Editing a nanobody against a release factor 3 domain protein

The target is peptide chain release factor 3 C-terminal domain-containing protein.

Target sequence: MPSFSPELFAYLKSTDPSQYKNFKKGVSELQEEGAVQILQSLDESKRDPILAAVGQLQFEVVQYRLQEEYGVETRLEPLGFSLARWVVEGWDALEKAGRLFNTVVVKDRWDAPVLLFKNQWNLEQVAGDCPDLKLSAIAIPPSL

Starting nanobody, numbered sequentially along the chain: EVQLVESGGGLVQAGGSLRLSCVASGIDVFIIKLAWYRQPPGNERDWVATIKRDKIEYADSVKGRFTVSRDNAKNTLYLQMNSLEPEDTATYYCWDDRRKIWGQGTLVTVSS

Computed backbone of the complex, before any changes:
């Protein structure tokens, strides 16, 4: 599956809680197909998946397929981020870095840490503050 | 600089509840391994609970009665203590394992 560097982010919410099982199934299957990247908040109170895409069309396709193939009506709650970076050396490197301002830490399907940034200046500020923090613009699948 | 500040302690009757807070600065409570410890009067500090990202572990003596949670907006770790017993009387501390930093502690007294 080709990796991409997402630039649009939104919480994907089911509009009907009774459809939660179909919602979870649909999101999981679309992710396995590579139709969308899914990120997840570390905040226990925020269970909605975060869609990560390069353009709005990917969001529209996901919502359409969830409705048509799984019968789940959804809405998007946009996030104010425009860049994602994977932390190459994982959670330990992030713990050593301390608090990062103007960023949000999420995780991907492999439980890898991902930083969300508002813009390029924000990314450059973090890189300057934490020069040892190695970042990748694309996901790092686990080997073997 | 990393700082941990506990609050929420006080006097409560057996069977009651209290919610302790640990406000952190210089670290992100969602990422760092943080723990609650308690020190009963005249005794050593005992482990209560640990949280790291989305994994939480509890000491057997508090499992089912105590719950750990976090608030991202306030960068705060919580300990919700229910069904309190006199043996829960202690000074409660927040601990950053990587940096070996304790908070100042907050006293909880459970009366019978």
């Amino acid at each position: 599956m080709p990796s991409f560097s997402p630039e649009l982010f939104a919480y994907l919410k089911s509009t009907d809680p009774s459809q939660y099982k179909n919602f979870k199934k649909g999101v999981s299957e679309l992710q396995e197909e590579g139709a969308v990247q899914i990120l997840q908040s570390l905040d226990e109170s925020k269970r909605d998946p975060i869609l990560a895409a390069v353009g709005q069309l990917q969001f529209e396709v996901v919502q359409y397929r969830l409705q048509e193939e799984y019968g789940v009506e959804t809405r998007l709650e946009p996030l104010g981020f425009s860049l994602a970076r994977w932390v190459v050396e994982g959670w330990d490197a992030l713990e050593k870095a301390g608090r990062l301002f103007n960023t949000v830490v999420v995780k991907d399907r492999w439980d890898a840490p991902v930083l969300l940034f508002k813009n390029q200046w924000n990314l450059e500020q973090v890189a300057g503050d934490c020069p040892d923090l190695k970042l990748s613009a694309i996901a790092i699948p686990p080997s073997l | 600089e990393v700082q941990l500040v506990e609050s929420g302690g006080g006097l409560v009757q057996a069977g009651g509840s209290l919610r302790l807070s640990c406000v952190a600065s210089g670290i992100d409570v969602f990422i760092i391994k943080l723990a609650w410890y308690r020190q009963p009067p005249g005794n050593e500090r005992d482990w209560v609970a640990t949280i790291k990202r989305d994994k939480i572990e509890y000491a057997d003596s508090v499992k089912g009665r105590f719950t750990v949670s976090r608030d991202n907006a306030k960068n705060t770790l919580y300990l919700q203590m229910n069904s309190l017993e006199p043996e829960d009387t202690a000074t409660y501390y927040c601990w950053d394992d990587r940096r070996k930093i304790w908070g100042q502690g907050t006293l909880v007294t459970v009366s019978s």

Every verdict on binding comes from a predicted interface, so structures and outcomes alike are computed, not measured.

Q: What does Gly26→Trp/Arg53→Ser do to the starting nanobody, the first template?

A: Predicted binding is far weaker. In the template, Gly26 shares a backbone hydrogen bond with target Arg99, and Arg53 lies against target Trp91. The variant cannot be placed reliably. Tryptophan may crowd the backbone contact, or serine may be too short to cover Trp91.

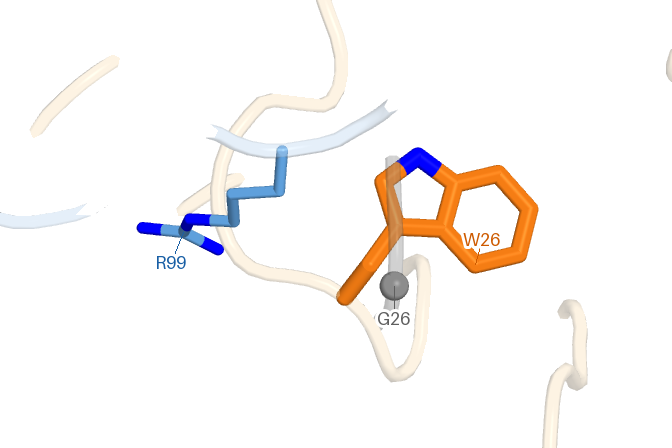
Gly26→Trp near target Arg99, with the variant laid onto the template's pose, the old residue in gray, the new in orange and the target in blue. The close-ups each come from a single predicted structure, whose polar contacts are dashed; the description keeps to bonds found in a majority of the models.

Q: How does Gly26→Ala/Arg98→Ile fare?

A: It scores about level with the template, which is kept. Ala26 preserves the backbone hydrogen bond. Ile98 gives up arginine's salt bridges to target Asp92 and Glu95, but also removes a positive charge near target Lys96. That relief, and new contacts from binder Asp28 and Asn75 to target Arg99, may offset the loss.

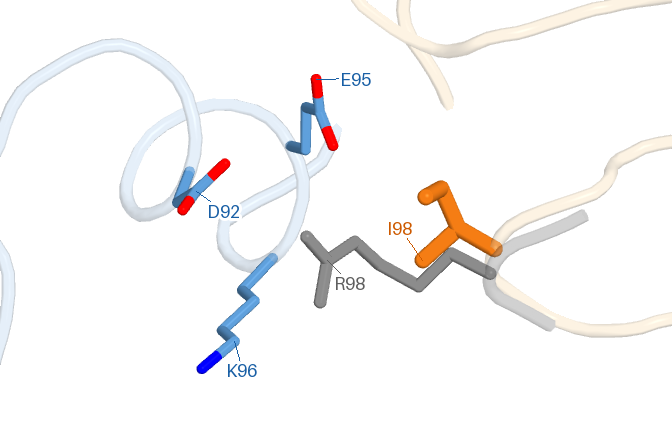
Arg98→Ile beside target Asp92, Glu95 and Lys96.

Q: What about Ile27→Tyr/Arg98→Tyr?

A: The pair is predicted to diminish binding. Binder Ile27 only grazes target Arg99, while Arg98 pairs with target Asp92 and Glu95. Neutral tyrosine cannot form those salt bridges, but neither can isoleucine, so ring bulk at either position may matter. The variant's pose is too uncertain to tell.

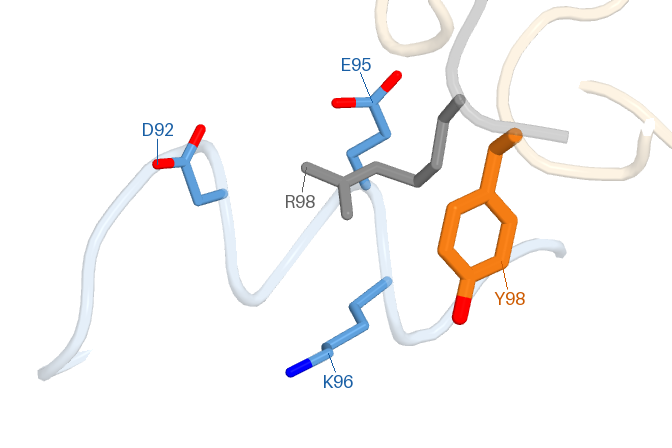
Arg98→Tyr with target Asp92, Glu95 and Lys96.

Q: What follows from Phe30→Met/Lys52→Arg?

A: Predicted binding is stronger, and this variant becomes the template. Met30 rests on target Leu42 and Asp43 as phenylalanine does, and Arg52 keeps the salt bridge to target Glu95. Elsewhere, binder Asp28, Asn72 and Asn75 gain contacts with target Arg99, while Arg98 leaves target Lys96. Flexible methionine or arginine's broader charged group may let the interface settle more comfortably.

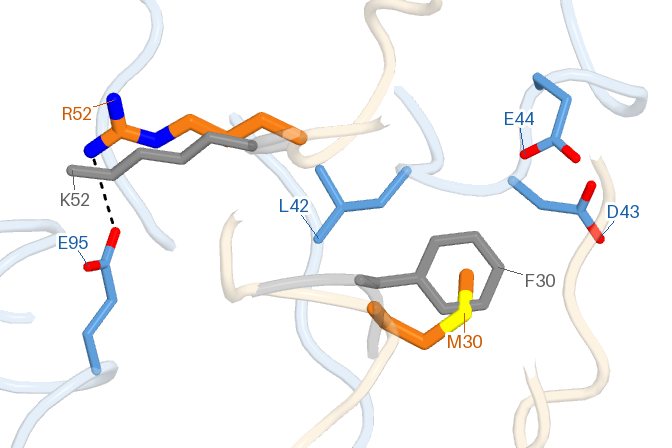
Phe30→Met/Lys52→Arg with target Leu42, Asp43, Glu44 and Glu95.

Q: How does Asp28→Phe/Ile31→Leu/Asp54→Ser compare?

A: It scores far below the new template, with no dependable pose. The edits disturb Asp28 against target Arg99, Ile31 on the hydrophobic patch of target Trp91, Leu94 and Val105, and the salt bridge from Asp54 to target Lys107. Any of these could be responsible.

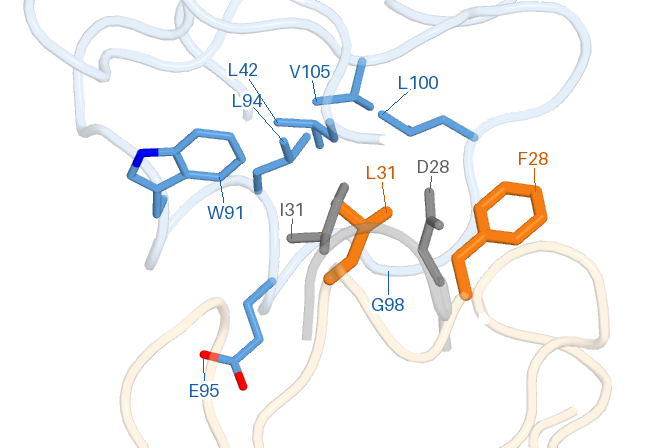
Asp28→Phe/Ile31→Leu among target Trp91, Leu94, Leu100 and Val105.

Q: What happens with Val29→Phe/Met30→Tyr/Ile31→Leu?

A: These edits are expected to reduce affinity sharply. In the template, Val29 has no lasting target contact, Met30 meets target Leu42 and Asp43, and Ile31 covers the hydrophobic patch. No clear binding mode emerges for the variant. The added rings or leucine's different branching may distort this stretch of CDR1.

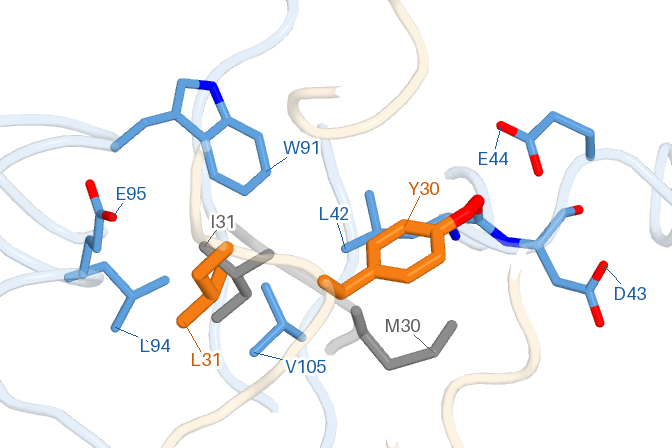
Met30→Tyr/Ile31→Leu near target Leu42, Asp43, Trp91 and Leu94.

Q: And Ile31→Arg/Asp54→Pro?

A: Predicted binding is much weaker, and the pose is unresolved. Arg31 brings a long, charged side chain to the hydrophobic patch, where burial is likely to be costly. Pro54 cannot pair with target Lys107 and may also constrain the CDR2 backbone.

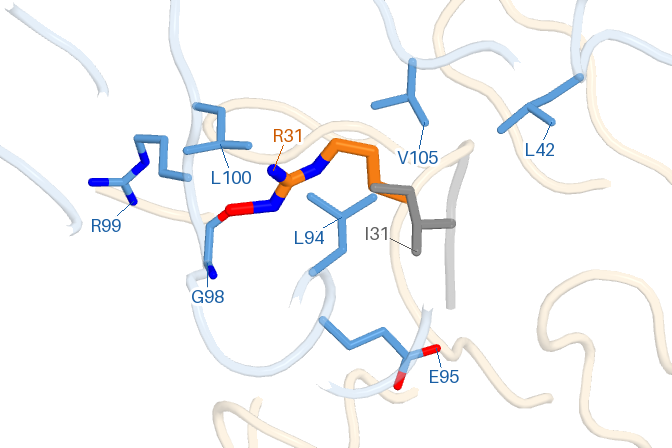
Ile31→Arg among target Leu42, Leu94, Leu100 and Val105.

Q: Where does Ile31→Gln/Arg98→Lys land?

A: It scores far below the template and finds no convincing placement. Glutamine offers a polar amide where isoleucine meets target Trp91, Leu94 and Val105, a plausible mismatch. Lys98 keeps its charge but may span target Asp92 and Glu95 less well than arginine.

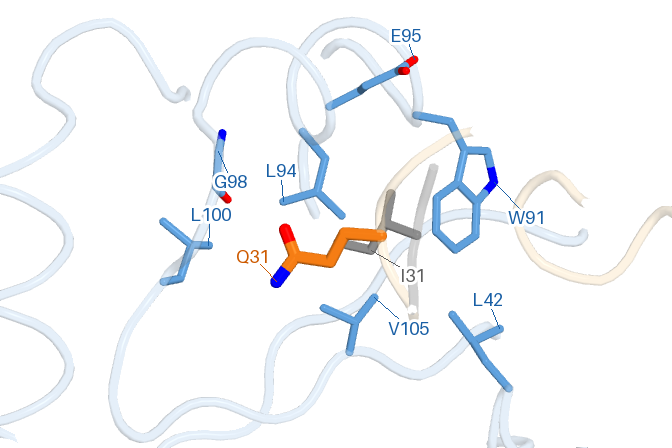
Ile31→Gln beside target Trp91, Leu94 and Val105.

Q: What is the effect of Asp28→Leu/Ile31→Leu/Arg98→Gly?

A: The set is predicted to diminish binding greatly, and the nanobody shifts. Leu31 keeps target Val105 but loses Trp91 and Leu94, and Gly98 forfeits the salt bridges to target Asp92 and Glu95. Binder Asn72 and Asn75 lose their hydrogen bonds to target Arg99. Leu28 stays against that arginine and adds a backbone hydrogen bond to target Gly98, but this and other new contacts apparently do not compensate.

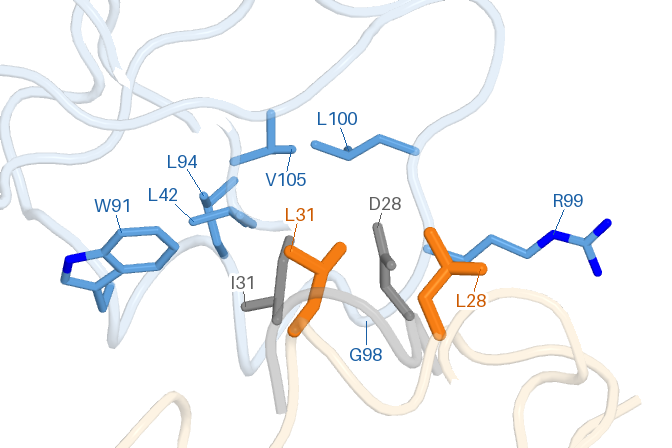
Asp28→Leu/Ile31→Leu with target Trp91, Leu94, Gly98, Arg99 and Val105.

Q: How does Met30→Phe/Arg52→Lys/Arg98→Ala fare?

A: Predicted binding is weaker. Phe30 and Lys52 keep the same target partners, while Ala98 no longer reaches target Asp92 or Glu95. Because the variant also undoes the earlier favorable pair of edits, the drop cannot be assigned to alanine alone.

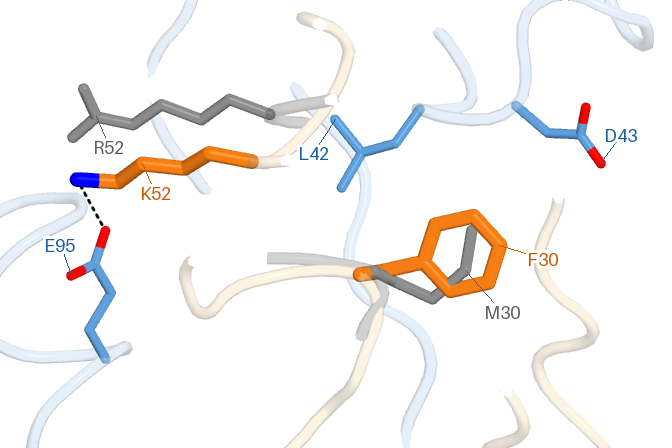
Met30→Phe/Arg52→Lys beside target Leu42, Asp43 and Glu95.

Q: What does Gly26→Leu/Asp28→Ser/Arg53→Leu do?

A: It is expected to reduce affinity by a wide margin. In this template, Arg53 both leans on target Trp91 and forms salt bridges with target Glu95 and Asp111. Leucine keeps only the Trp91 contact. Target Arg99 also loses its contact with binder residue 28 and its hydrogen bond from Asn75. Position 26 merely brushes the target either way, so those losses seem the likelier causes.

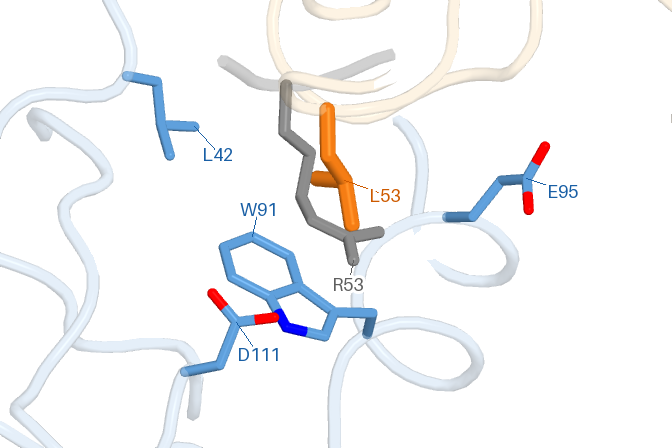
Arg53→Leu with target Leu42, Trp91, Glu95 and Asp111.

Q: What about Asp28→Leu/Asp54→Asn/Arg99→Gly?

A: The variant scores far below the template, without a trustworthy pose. In the template, Asp28 touches target Arg99, Asp54 pairs with target Lys107, and the binder's own Arg99 donates a hydrogen bond to the backbone of target Glu95. Each edit removes a charge, and their effects cannot be separated.

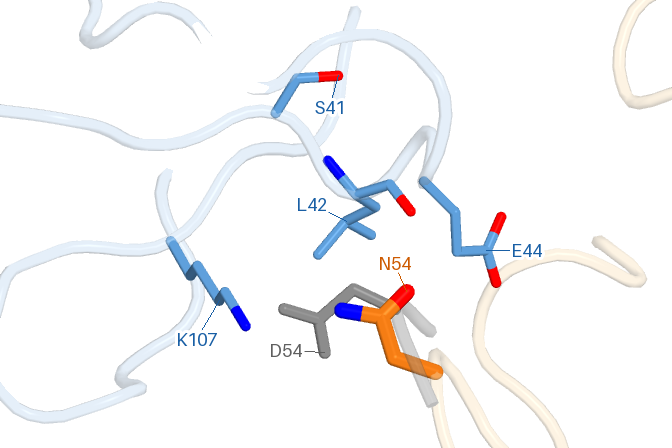
Asp54→Asn near target Ser41, Leu42, Glu44 and Lys107.

Q: What comes of Ile27→Leu/Asp28→Met/Ile32→Thr?

A: These edits are predicted to boost binding, and all pass into the template. Where Asp28 meets only target Arg99, Met28 also reaches target Leu94, Leu100 and Val105, a surface suited to its flexible, nonpolar chain. Leu27 remains peripheral, and Thr32 stays against target Glu95. Binder Gly26 and Lys33 gain backbone hydrogen bonds, although Met30, Ile31 and Asn72 shed some contact. Methionine's reach is an attractive explanation, but it is not tested alone.

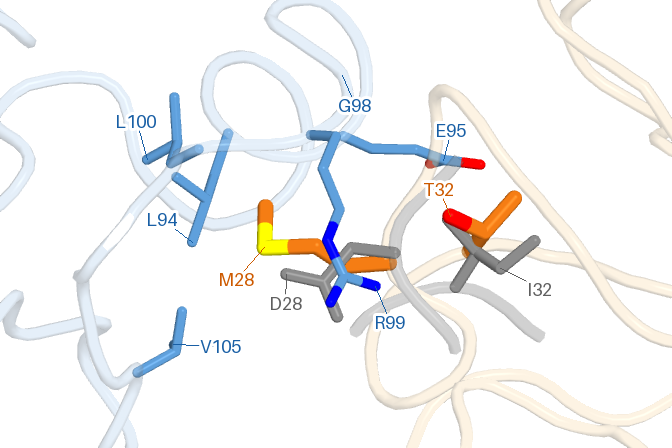
Asp28→Met/Ile32→Thr with target Leu94, Glu95, Arg99, Leu100 and Val105.

Q: How does Ile31→Val/Asp54→Glu compare?

A: The pair is expected to enhance affinity, and the variant takes over as template. The smaller Val31 retains target Trp91 and Leu94 and lets go of Glu95. Position 54 trades a by now faint contact with target Lys107 for a faint one with Glu44. Valine may fit better alongside Met28, but the contacts do not clearly explain the gain.

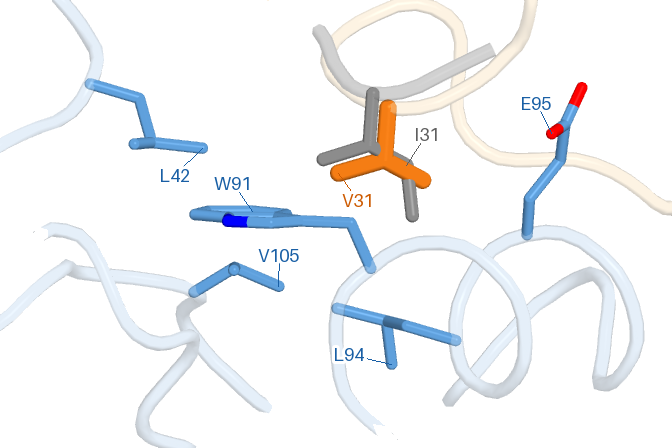
Ile31→Val among target Trp91, Leu94, Glu95 and Val105.

Q: What happens with Lys33→Leu/Arg99→Ile?

A: Predicted binding is far weaker, and no reliable pose is found. Binder Lys33 and Arg99 both form hydrogen bonds with target Glu95 in the template. Isoleucine's side chain cannot donate such a bond, and leucine may disturb the backbone contact at position 33.

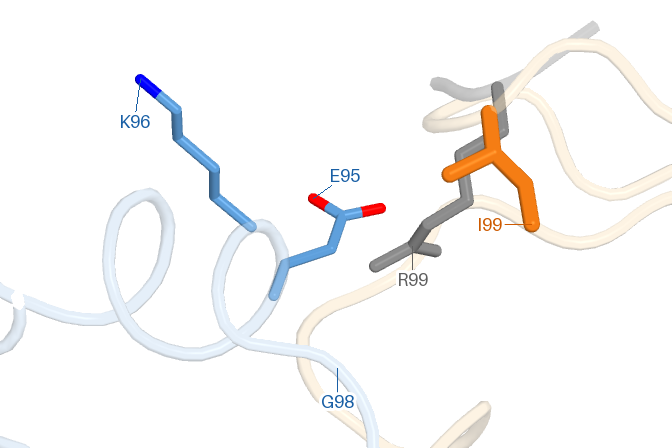
Binder Arg99→Ile near target Glu95, Lys96 and Gly98, with the variant laid onto the template's pose.

Q: And Leu27→Ala/Val31→Tyr/Thr32→Ser?

A: This variant scores far below the template, and its placement is uncertain. Tyrosine may be too large for valine's seat on target Trp91 and Leu94. The other edits trim Leu27, which skims the target, and Thr32, which rests on target Glu95, so they may contribute too.

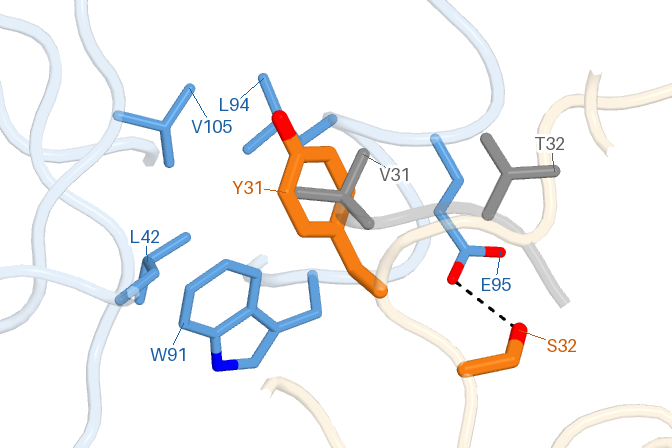
Val31→Tyr/Thr32→Ser beside target Trp91, Leu94 and Glu95.

Q: What does Met28→Glu/Arg98→Lys/Arg99→Ile do?

A: It is predicted to diminish binding steeply. Glu28 gains a salt bridge to target Arg99 and a hydrogen bond to the backbone of target Leu100, but leaves Leu94. Lys98 touches target Glu95 without arginine's salt bridges, and binder residues 32, 33 and 99 lose their hold on that glutamate. The new contacts seem unable to make up for this thinner network.

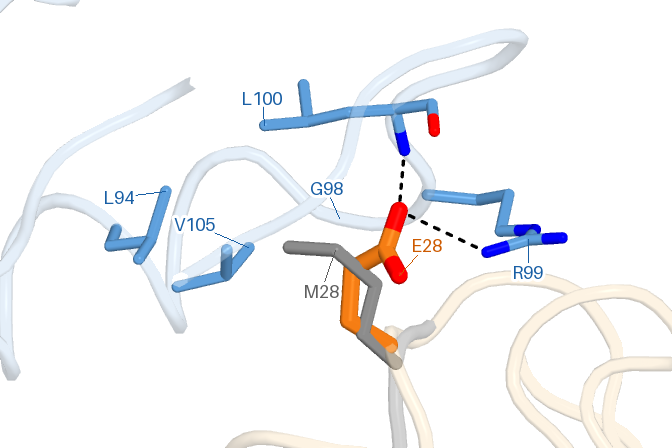
Met28→Glu with target Leu94, Gly98, Arg99 and Leu100.

The best design overall carries Ile27→Leu/Asp28→Met/Phe30→Met/Ile31→Val/Ile32→Thr/Lys52→Arg/Asp54→Glu, and its predicted binding is far stronger than that of the starting nanobody.

Final sequence: EVQLVESGGGLVQAGGSLRLSCVASGLMVMVTKLAWYRQPPGNERDWVATIRREKIEYADSVKGRFTVSRDNAKNTLYLQMNSLEPEDTATYYCWDDRRKIWGQGTLVTVSS

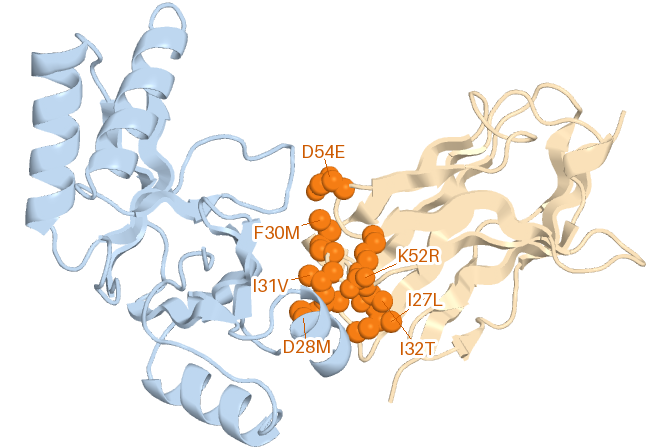
The final complex, with the target in pale blue, the binder in pale orange and side chains that differ from the start as orange spheres.

The predictions favor a nonpolar CDR1 surface: methionine at 28 against target Leu94, Gly98 and Leu100, methionine at 30 on target Leu42, and a compact, beta-branched valine at 31 on target Trp91 and Leu94. A small residue at 26 suits the backbone hydrogen bond to target Arg99.

They also favor a polar network around target Glu95, supplied by binder Thr32, Lys33, Arg52, Arg98 and Arg99. Arg53 adds contact with target Trp91 and a salt bridge to target Asp111. Arg98 also pairs with target Asp92, though one variant replaces it with isoleucine at no clear net cost.

The predictions argue against leucine, tyrosine, glutamine or arginine at binder position 31, bulk at 26, and removing the binder's arginines at 53 and 99. Hydrophobicity at 28 is no guarantee, since the variants with leucine or phenylalanine there score far below their template. Every variant combines edits, so each of these single-position preferences remains an inference.